# Redesigning a nanobody against an RRM domain-containing protein

The target is an RRM domain-containing protein from Leptolyngbyaceae.

Target sequence, possibly a single domain: MNSYPLSSLKVPSGSTPIVLQKLVKRCHVALPDTLEPVSAIVFEQQFYAYVRFFPTSEAAQRGATRMVERGNRVVLTRIPKGLVLWVWVPDALLIPSSAKSTKKSD

Starting nanobody, numbered sequentially: QVQLVESGGGSVQPGESLRLSCQASGRTDGLFSMAWYRQAPGKQRELVARILVNGGTYYGDSAWGRFTISRDNTRNTVYLQMTSLNVEDTAVYYCNGMGFEDPIGGLLGQYWGRGTQVTVSS

The predicted pose of the binder on its target:
């Protein structure tokens, strides 16, 4: 019984949500220890950071599927030139405006 | 491409300690962050601790005062030292890594391990 694979862990293949990019809010977030803010969207009240652009839907879905199979939550957005892949970053990447960021540990 | 492998999970009694390890392999030179998350049955995955390439650390509320994250750069390994464990710490603990896959930048990668079970029971 306990040796069975978790039934909910099998990711549905080939099905990552695609939304129009105009329908999601764009922002920039600071990733931990990053030198520059990165492009992000807000989707379902969570931050998704930019991963890459794909010119075709087929390539975008293959890239998204690979990331999902590795445990990521992703979303695709449609723009005139193709699709953009975004990855959920579980803790809010925004650090308060007084961020301490690049300090080394003692 | 990066692969993360967790180890060190197991069953312990309340008040005991465990040390989890996460060994990274592959193109690890682009990682700027490694972290531990956990997911208990029926709960969402939550941050436990994070360590940045500059050495900065921070902790989720669940780890407050009891857990310490550390890194051994010579072994590409991140540790989570857990002390004063209680039943609410029972969860699958996942290693997470973030980095850039392209030296020029712009290709964010995020990587997860398969997880290691920690069970605290009397």
């Amino acid at each position: 019984m306990n040796s069975y694979p978790l039934s909910s862990l099998k990711v549905p293949s080939g099905s990552t949500p695609i939304v129009l990019q105009k329908l999601v809010k764009r922002c920039h977030v600071a990733l931990p220890d990053t030198l520059e803010p990165v492009s992000a969207i807000v989707f379902e009240q969570q931050f998704y950071a930019y991963v890459r652009f794909f010119p075709t839907s087929e390539a975008a879905q293959r890239g998204a599927t690979r990331m999902v199979e590795r445990g990521n939550r992703v979303v695709l957005t449609r723009i005139p030139k193709g699709l953009v892949l975004w990855v959920w970053v579980p803790d809010a990447l925004l650090i308060p405006s007084s961020a301490k960021s690049t300090k080394k540990s003692d | 491409q990066v692969q993360l492998v967790e180890s060190g999970g197991g069953s312990v009694q309340p008040g005991e300690s465990l040390r989890l390890s996460c060994q990274a392999s592959g193109r690890t030179d682009g990682l700027f962050s490694m972290a531990w998350y956990r997911q208990a049955p029926g709960k969402q995955r939550e941050l436990v601790a994070r360590i940045l390439v500059n050495g900065g650390t921070y902790y989720g509320d669940s780890a407050w005062g009891r857990f310490t994250i550390s890194r051994d750069n010579t072994r590409n390994t991140v540790y989570l030292q857990m002390t004063s464990l209680n039943v609410e710490d029972t969860a699958v603990y996942y290693c997470n890594g973030m980095g850039f896959e392209d030296p020029i930048g712009g290709l964010l990668g995020q990587y997860w391990g398969r997880g290691t079970q920690v069970t605290v029971s009397s």

All structures and outcomes here are computed predictions, and none has been checked by experiment.

## The binder's CDR2 and CDR3 loops

Q: What does Met98Tyr + Gln110Asn do in CDR3?

A: The design ranks far worse than the start. Originally, binder Met98 rests against target Leu31 and Val89, while binder Gln110 hydrogen-bonds to target Asn72 and the backbone of Trp88. The variant cannot be placed reliably. Tyrosine may be too bulky or asparagine too short, but their effects cannot be separated.

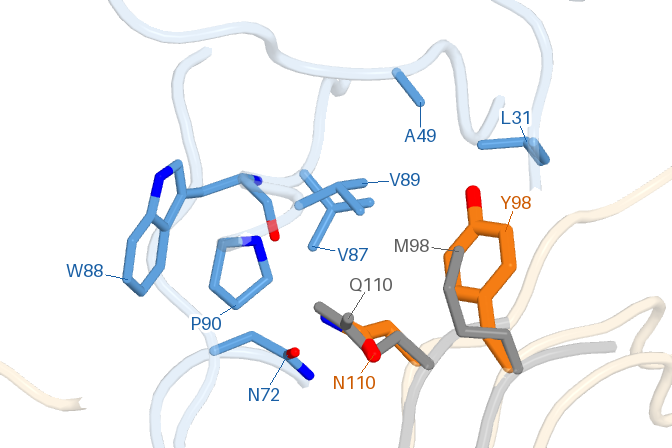
Met98Tyr + Gln110Asn is laid onto the earlier pose, with old side chains gray, new ones orange, and target residues including Leu31, Asn72, Trp88 and Val89 blue. These views use one predicted model apiece and draw its polar contacts as dashes; the description keeps to bonds found in a majority of the models.

Q: How does Asn54Trp + Gly106Tyr, spanning CDR2 and CDR3, fare?

A: The modelled interaction gets weaker. Binder Asn54 and Gly106 only graze target Asp33 and Val51, respectively. With two aromatic rings added at these margins, the pose becomes uncertain, and the contacts offer no clear cause.

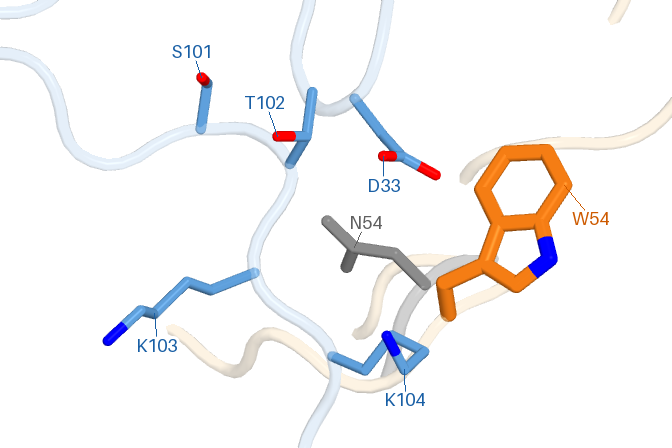
Asn54Trp is overlaid on the earlier pose, with target Asp33 and Ser101 through Lys104.

Q: What about Gly55Leu in CDR2?

A: This substitution is predicted to be harmful. Binder Gly55 has no lasting target contact, and the variant has no dependable pose. Glycine allows backbone angles that leucine resists, so the cost may lie in loop shape.

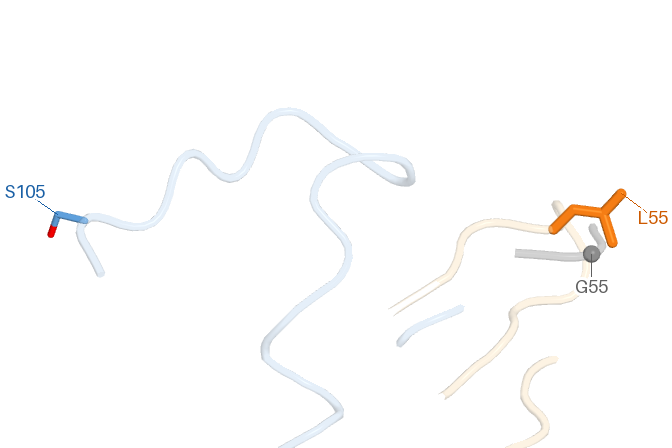
Gly55Leu is shown with target Ser105.

Q: What happens with Arg50His + Gln110Tyr, in CDR2 and CDR3?

A: The design ranks far worse, leaving the start as the running best. Binder Arg50 lies against target Pro32 and forms a salt bridge with Asp91, which a shorter, mostly neutral histidine would struggle to keep. Tyrosine probably cannot reproduce binder Gln110's hydrogen bonds either. No trustworthy pose emerges, and either change could be responsible.

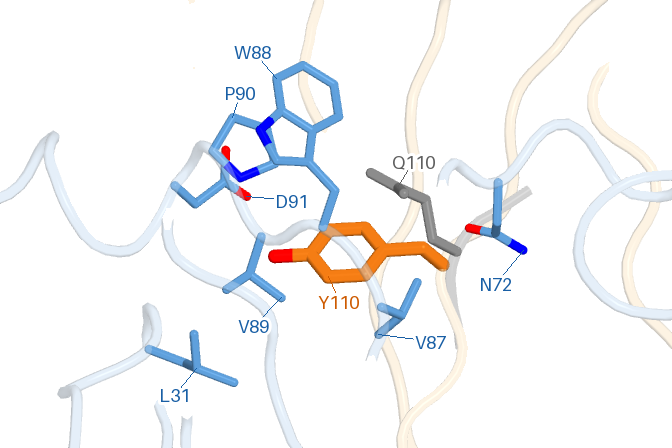
Gln110Tyr appears with target residues including Asn72, Val87 and Trp88.

## Around target Asp33 and Asp91

Q: What does Met98Arg do in CDR3?

A: The modelled interaction gets much stronger, making this the running best. Where methionine offered hydrophobic contact with target Leu31 and Val89, arginine forms salt bridges with target Asp33 and Asp91. Its long, positive side chain appears well matched to this acidic pair.

The pose also shifts. Binder Ser33 now touches and hydrogen-bonds to target Asp33, and binder Phe32 reaches target Thr34. Meanwhile, binder Arg50 and Leu108 lose contact with target Pro32 and Leu31, respectively.

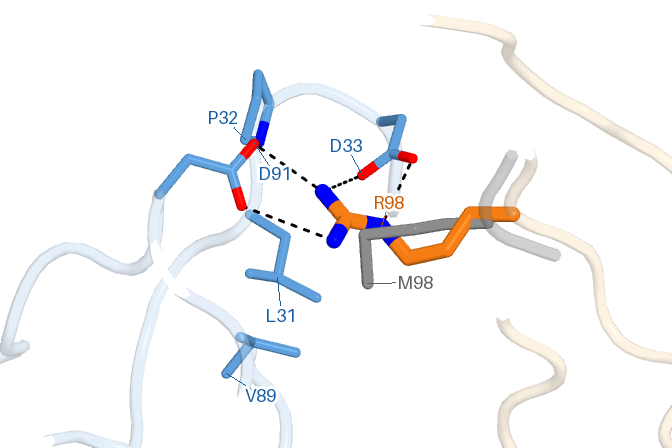
Met98Arg is shown with target Leu31, Pro32, Asp33, Val89 and Asp91.

Q: How does Arg50Lys in CDR2 compare?

A: It ranks better and is carried forward. In the running best, binder Arg50 bridges to both target Asp33 and Asp91. Lysine keeps those salt bridges and, as the pose adjusts, adds contact with target Pro32. A slimmer positive group may fit more easily at a site shared with binder Arg98.

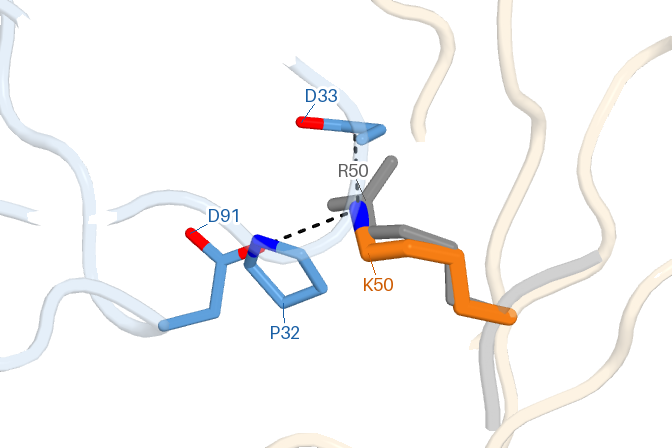
Arg50Lys appears with target Pro32, Asp33 and Asp91.

Q: And Leu52Ile, also in CDR2?

A: It is predicted to be harmless, ranking about the same, and is not adopted. Both side chains sit against target Asp33, suggesting that this contact tolerates a change in branching.

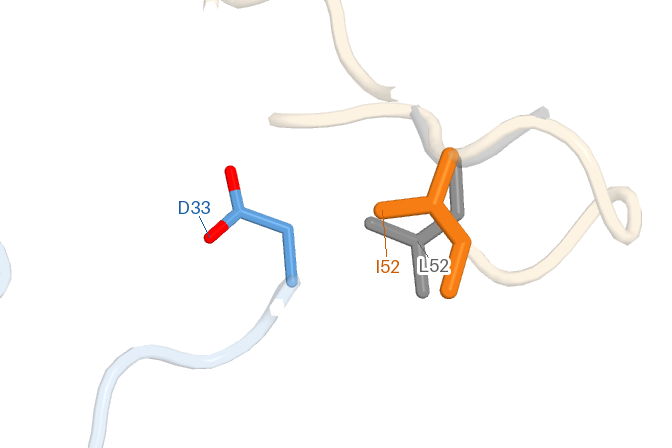
Leu52Ile is shown with target Asp33, the old binder laid onto the new pose.

## CDR3 and the strand bearing target Arg52

Q: What does Leu107Met change in CDR3?

A: The ranking is essentially unchanged, so leucine stays. Although the pose moves, methionine leans on target Arg52 as leucine does. Both are uncharged, so they probably offer that arginine much the same thing.

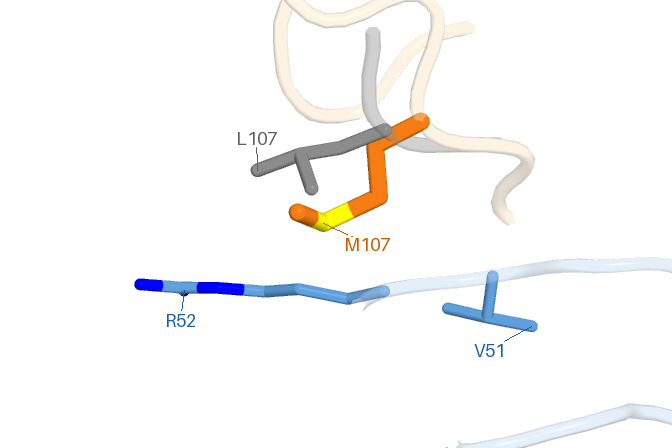
Leu107Met appears with target Val51 and Arg52.

Q: What follows from Arg98Pro + Leu107Ala in the same loop?

A: This design is expected to be a far weaker binder. Proline cannot make binder Arg98's salt bridges to target Asp33 and Asp91, and it may distort the backbone. Alanine has less surface than leucine to offer target Arg52. The variant lacks a reliable pose, and both substitutions may contribute.

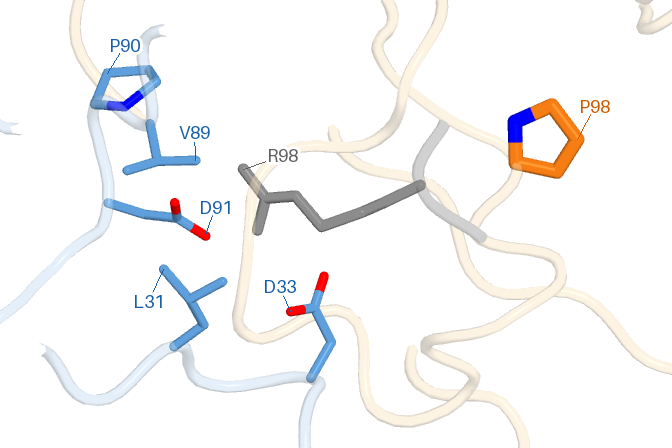
Arg98Pro is overlaid on the earlier pose, with target residues including Leu31, Asp33 and Asp91.

Q: How does the CDR3 pair Gly106Arg + Leu107Glu fare?

A: The pair is predicted to be helpful and joins the running best. In a shifted pose, binder Glu107 keeps the contact with target Arg52 and adds a salt bridge to it. Binder Arg106 only brushes target Tyr50 and Val51, where glycine made no consistent contact. The new charge pairing is the likelier explanation, though neither substitution is tested alone.

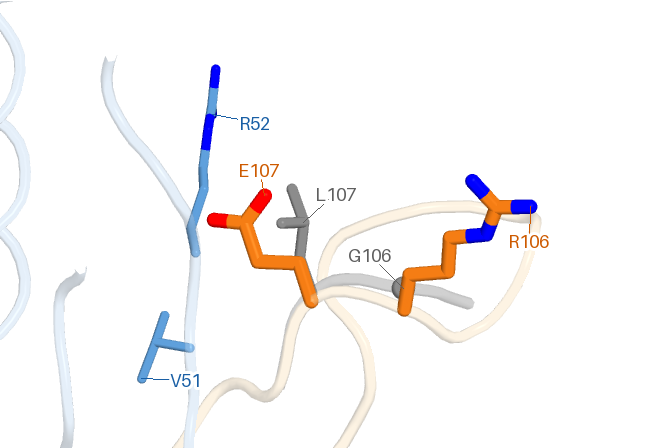
Gly106Arg + Leu107Glu is shown with target Val51 and Arg52.

## CDR1 and CDR2 opposite target Asp33

Q: What does Lys50Asn do in CDR2?

A: The modelled interaction gets much weaker. Binder Lys50 forms salt bridges with target Asp33 and Asp91, whereas the asparagine variant has no convincing placement. A short, neutral amide presumably lacks both the reach and the charge.

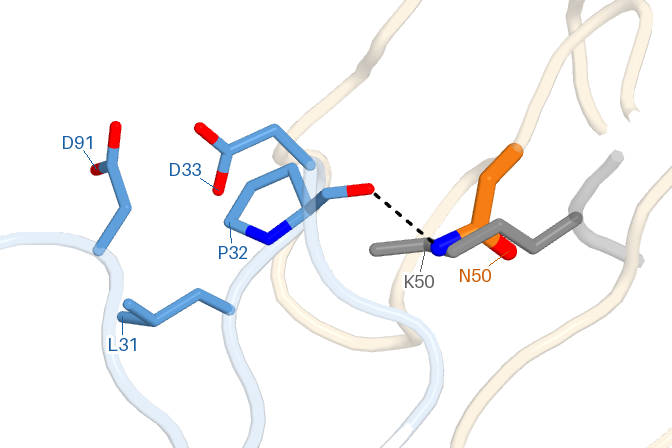
Lys50Asn appears with target Leu31, Pro32, Asp33 and Asp91.

Q: What about Ser33His in CDR1?

A: It ranks far worse. Binder Ser33 nestles against target Asp33 and hydrogen-bonds to it. Histidine can make hydrogen bonds too, but its ring may crowd this spot. The new pose is too uncertain to confirm that.

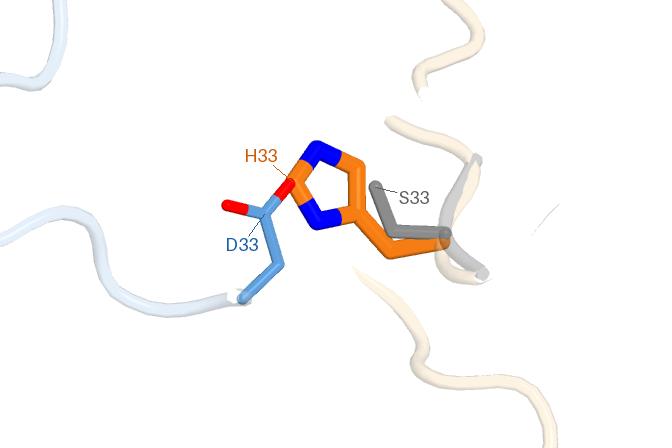
Ser33His is laid onto the earlier pose, with target Asp33.

Q: Where does Lys50Tyr in CDR2 land?

A: It is predicted to be very harmful, so lysine stays. Tyrosine is longer than asparagine but also cannot form salt bridges with target Asp33 and Asp91, and again no reliable pose results. Taken together, the variants suggest that binder position 50 needs a positive charge.

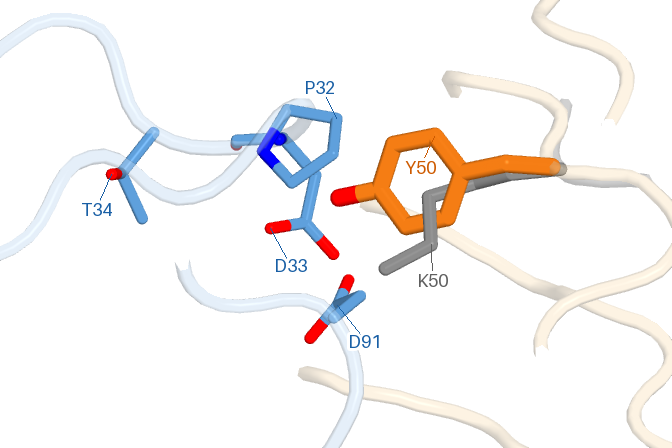
Lys50Tyr is overlaid on the earlier pose, with target Pro32, Asp33, Thr34 and Asp91.

## Around target Asn72, Thr34 and Arg70

Q: What happens with Gln110Phe in CDR3?

A: A much weaker binder is expected. Phenylalanine keeps the backbone hydrogen bond to target Asn72 and gains contact with target Val87. However, it loses glutamine's side-chain hydrogen bonds to target Asn72 and the Trp88 backbone. The pose shifts, and binder Glu107 no longer presses against target Arg52. The new hydrophobic contact seems a poor replacement for those polar links.

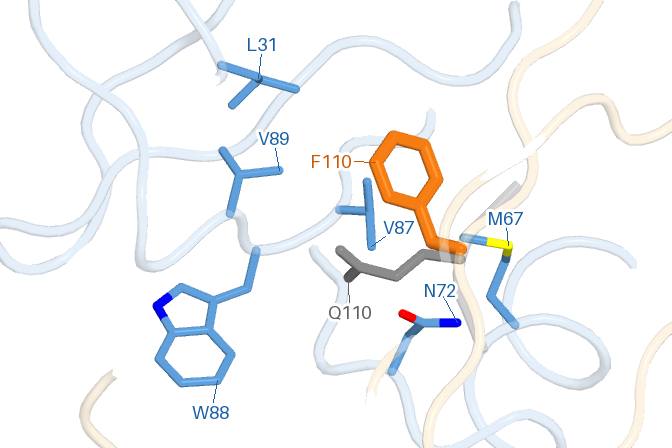
Gln110Phe is shown with target residues including Asn72, Val87 and Trp88.

Q: How does Phe32Arg + Met34Val in CDR1 compare?

A: It ranks better and becomes the running best. Binder Phe32 touches target Asp33 and Thr34, while arginine touches only Asp33, without a salt bridge. Neither side chain at binder position 34 steadily contacts the target.

Elsewhere, binder Phe100 picks up target Thr34. Binder Ser33 and Tyr37 lose their hydrogen bonds to target Asp33 and Asp91, respectively, and binder Lys50 loses its packing against target Asp33. Extra positive charge near the acidic pair might help, but the contacts do not clearly explain the gain or assign it to either substitution.

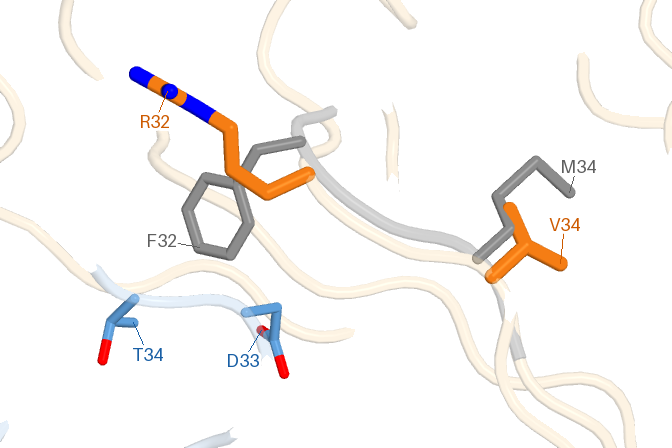
Phe32Arg + Met34Val appears with target Asp33 and Thr34.

Q: What does Glu107Ser + Tyr111Ser do in CDR3?

A: The modelled interaction weakens sharply, and the pair is dropped. Binder position 107 trades its salt bridge with target Arg52 for a faint touch on Val51. Binder Tyr111 rests on target Arg70, whereas serine only skims Arg70 and Asn72. Lost charge, lost packing or both could account for the decline.

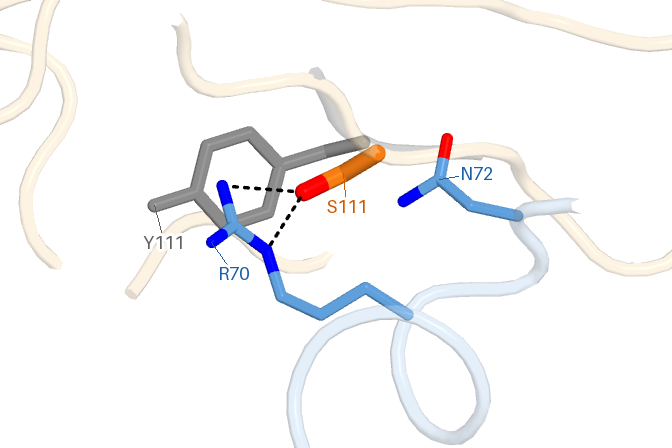
Tyr111Ser is shown with target Arg70 and Asn72.

## The whole interface

The best design carries Phe32Arg + Met34Val + Arg50Lys + Met98Arg + Gly106Arg + Leu107Glu. It ranks far better than the start, and its interface is predicted with confidence.

Final sequence: QVQLVESGGGSVQPGESLRLSCQASGRTDGLRSVAWYRQAPGKQRELVAKILVNGGTYYGDSAWGRFTISRDNTRNTVYLQMTSLNVEDTAVYYCNGRGFEDPIGRELGQYWGRGTQVTVSS

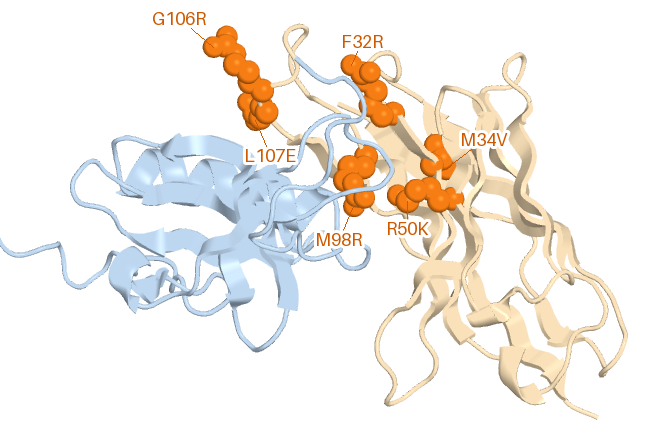
The final complex shows the target in pale blue and the binder in pale orange, with side chains that differ from the start as orange spheres.

The predictions favor long, positive side chains facing target Asp33 and Asp91: arginine at binder position 98 and lysine at 50, each supported by a single substitution. Nearby, they favor serine over histidine at binder position 33 and accept leucine or isoleucine at 52.

Along CDR3, they favor binder Gln110 for hydrogen bonds to target Asn72 and Trp88. Binder Glu107 opposite target Arg52 and binder Tyr111 against target Arg70 also look useful, though that evidence comes from paired substitutions. In the final model, binder Glu101 forms a salt bridge with target Arg70, and the binder's framework Trp112 lies across target Gly71, Asn72, Trp88 and Pro90, but neither position is varied.

The predictions discourage removing the charges at binder positions 50 and 98, replacing Gln110 with an aromatic ring, or adding bulk at Ser33 or Gly55.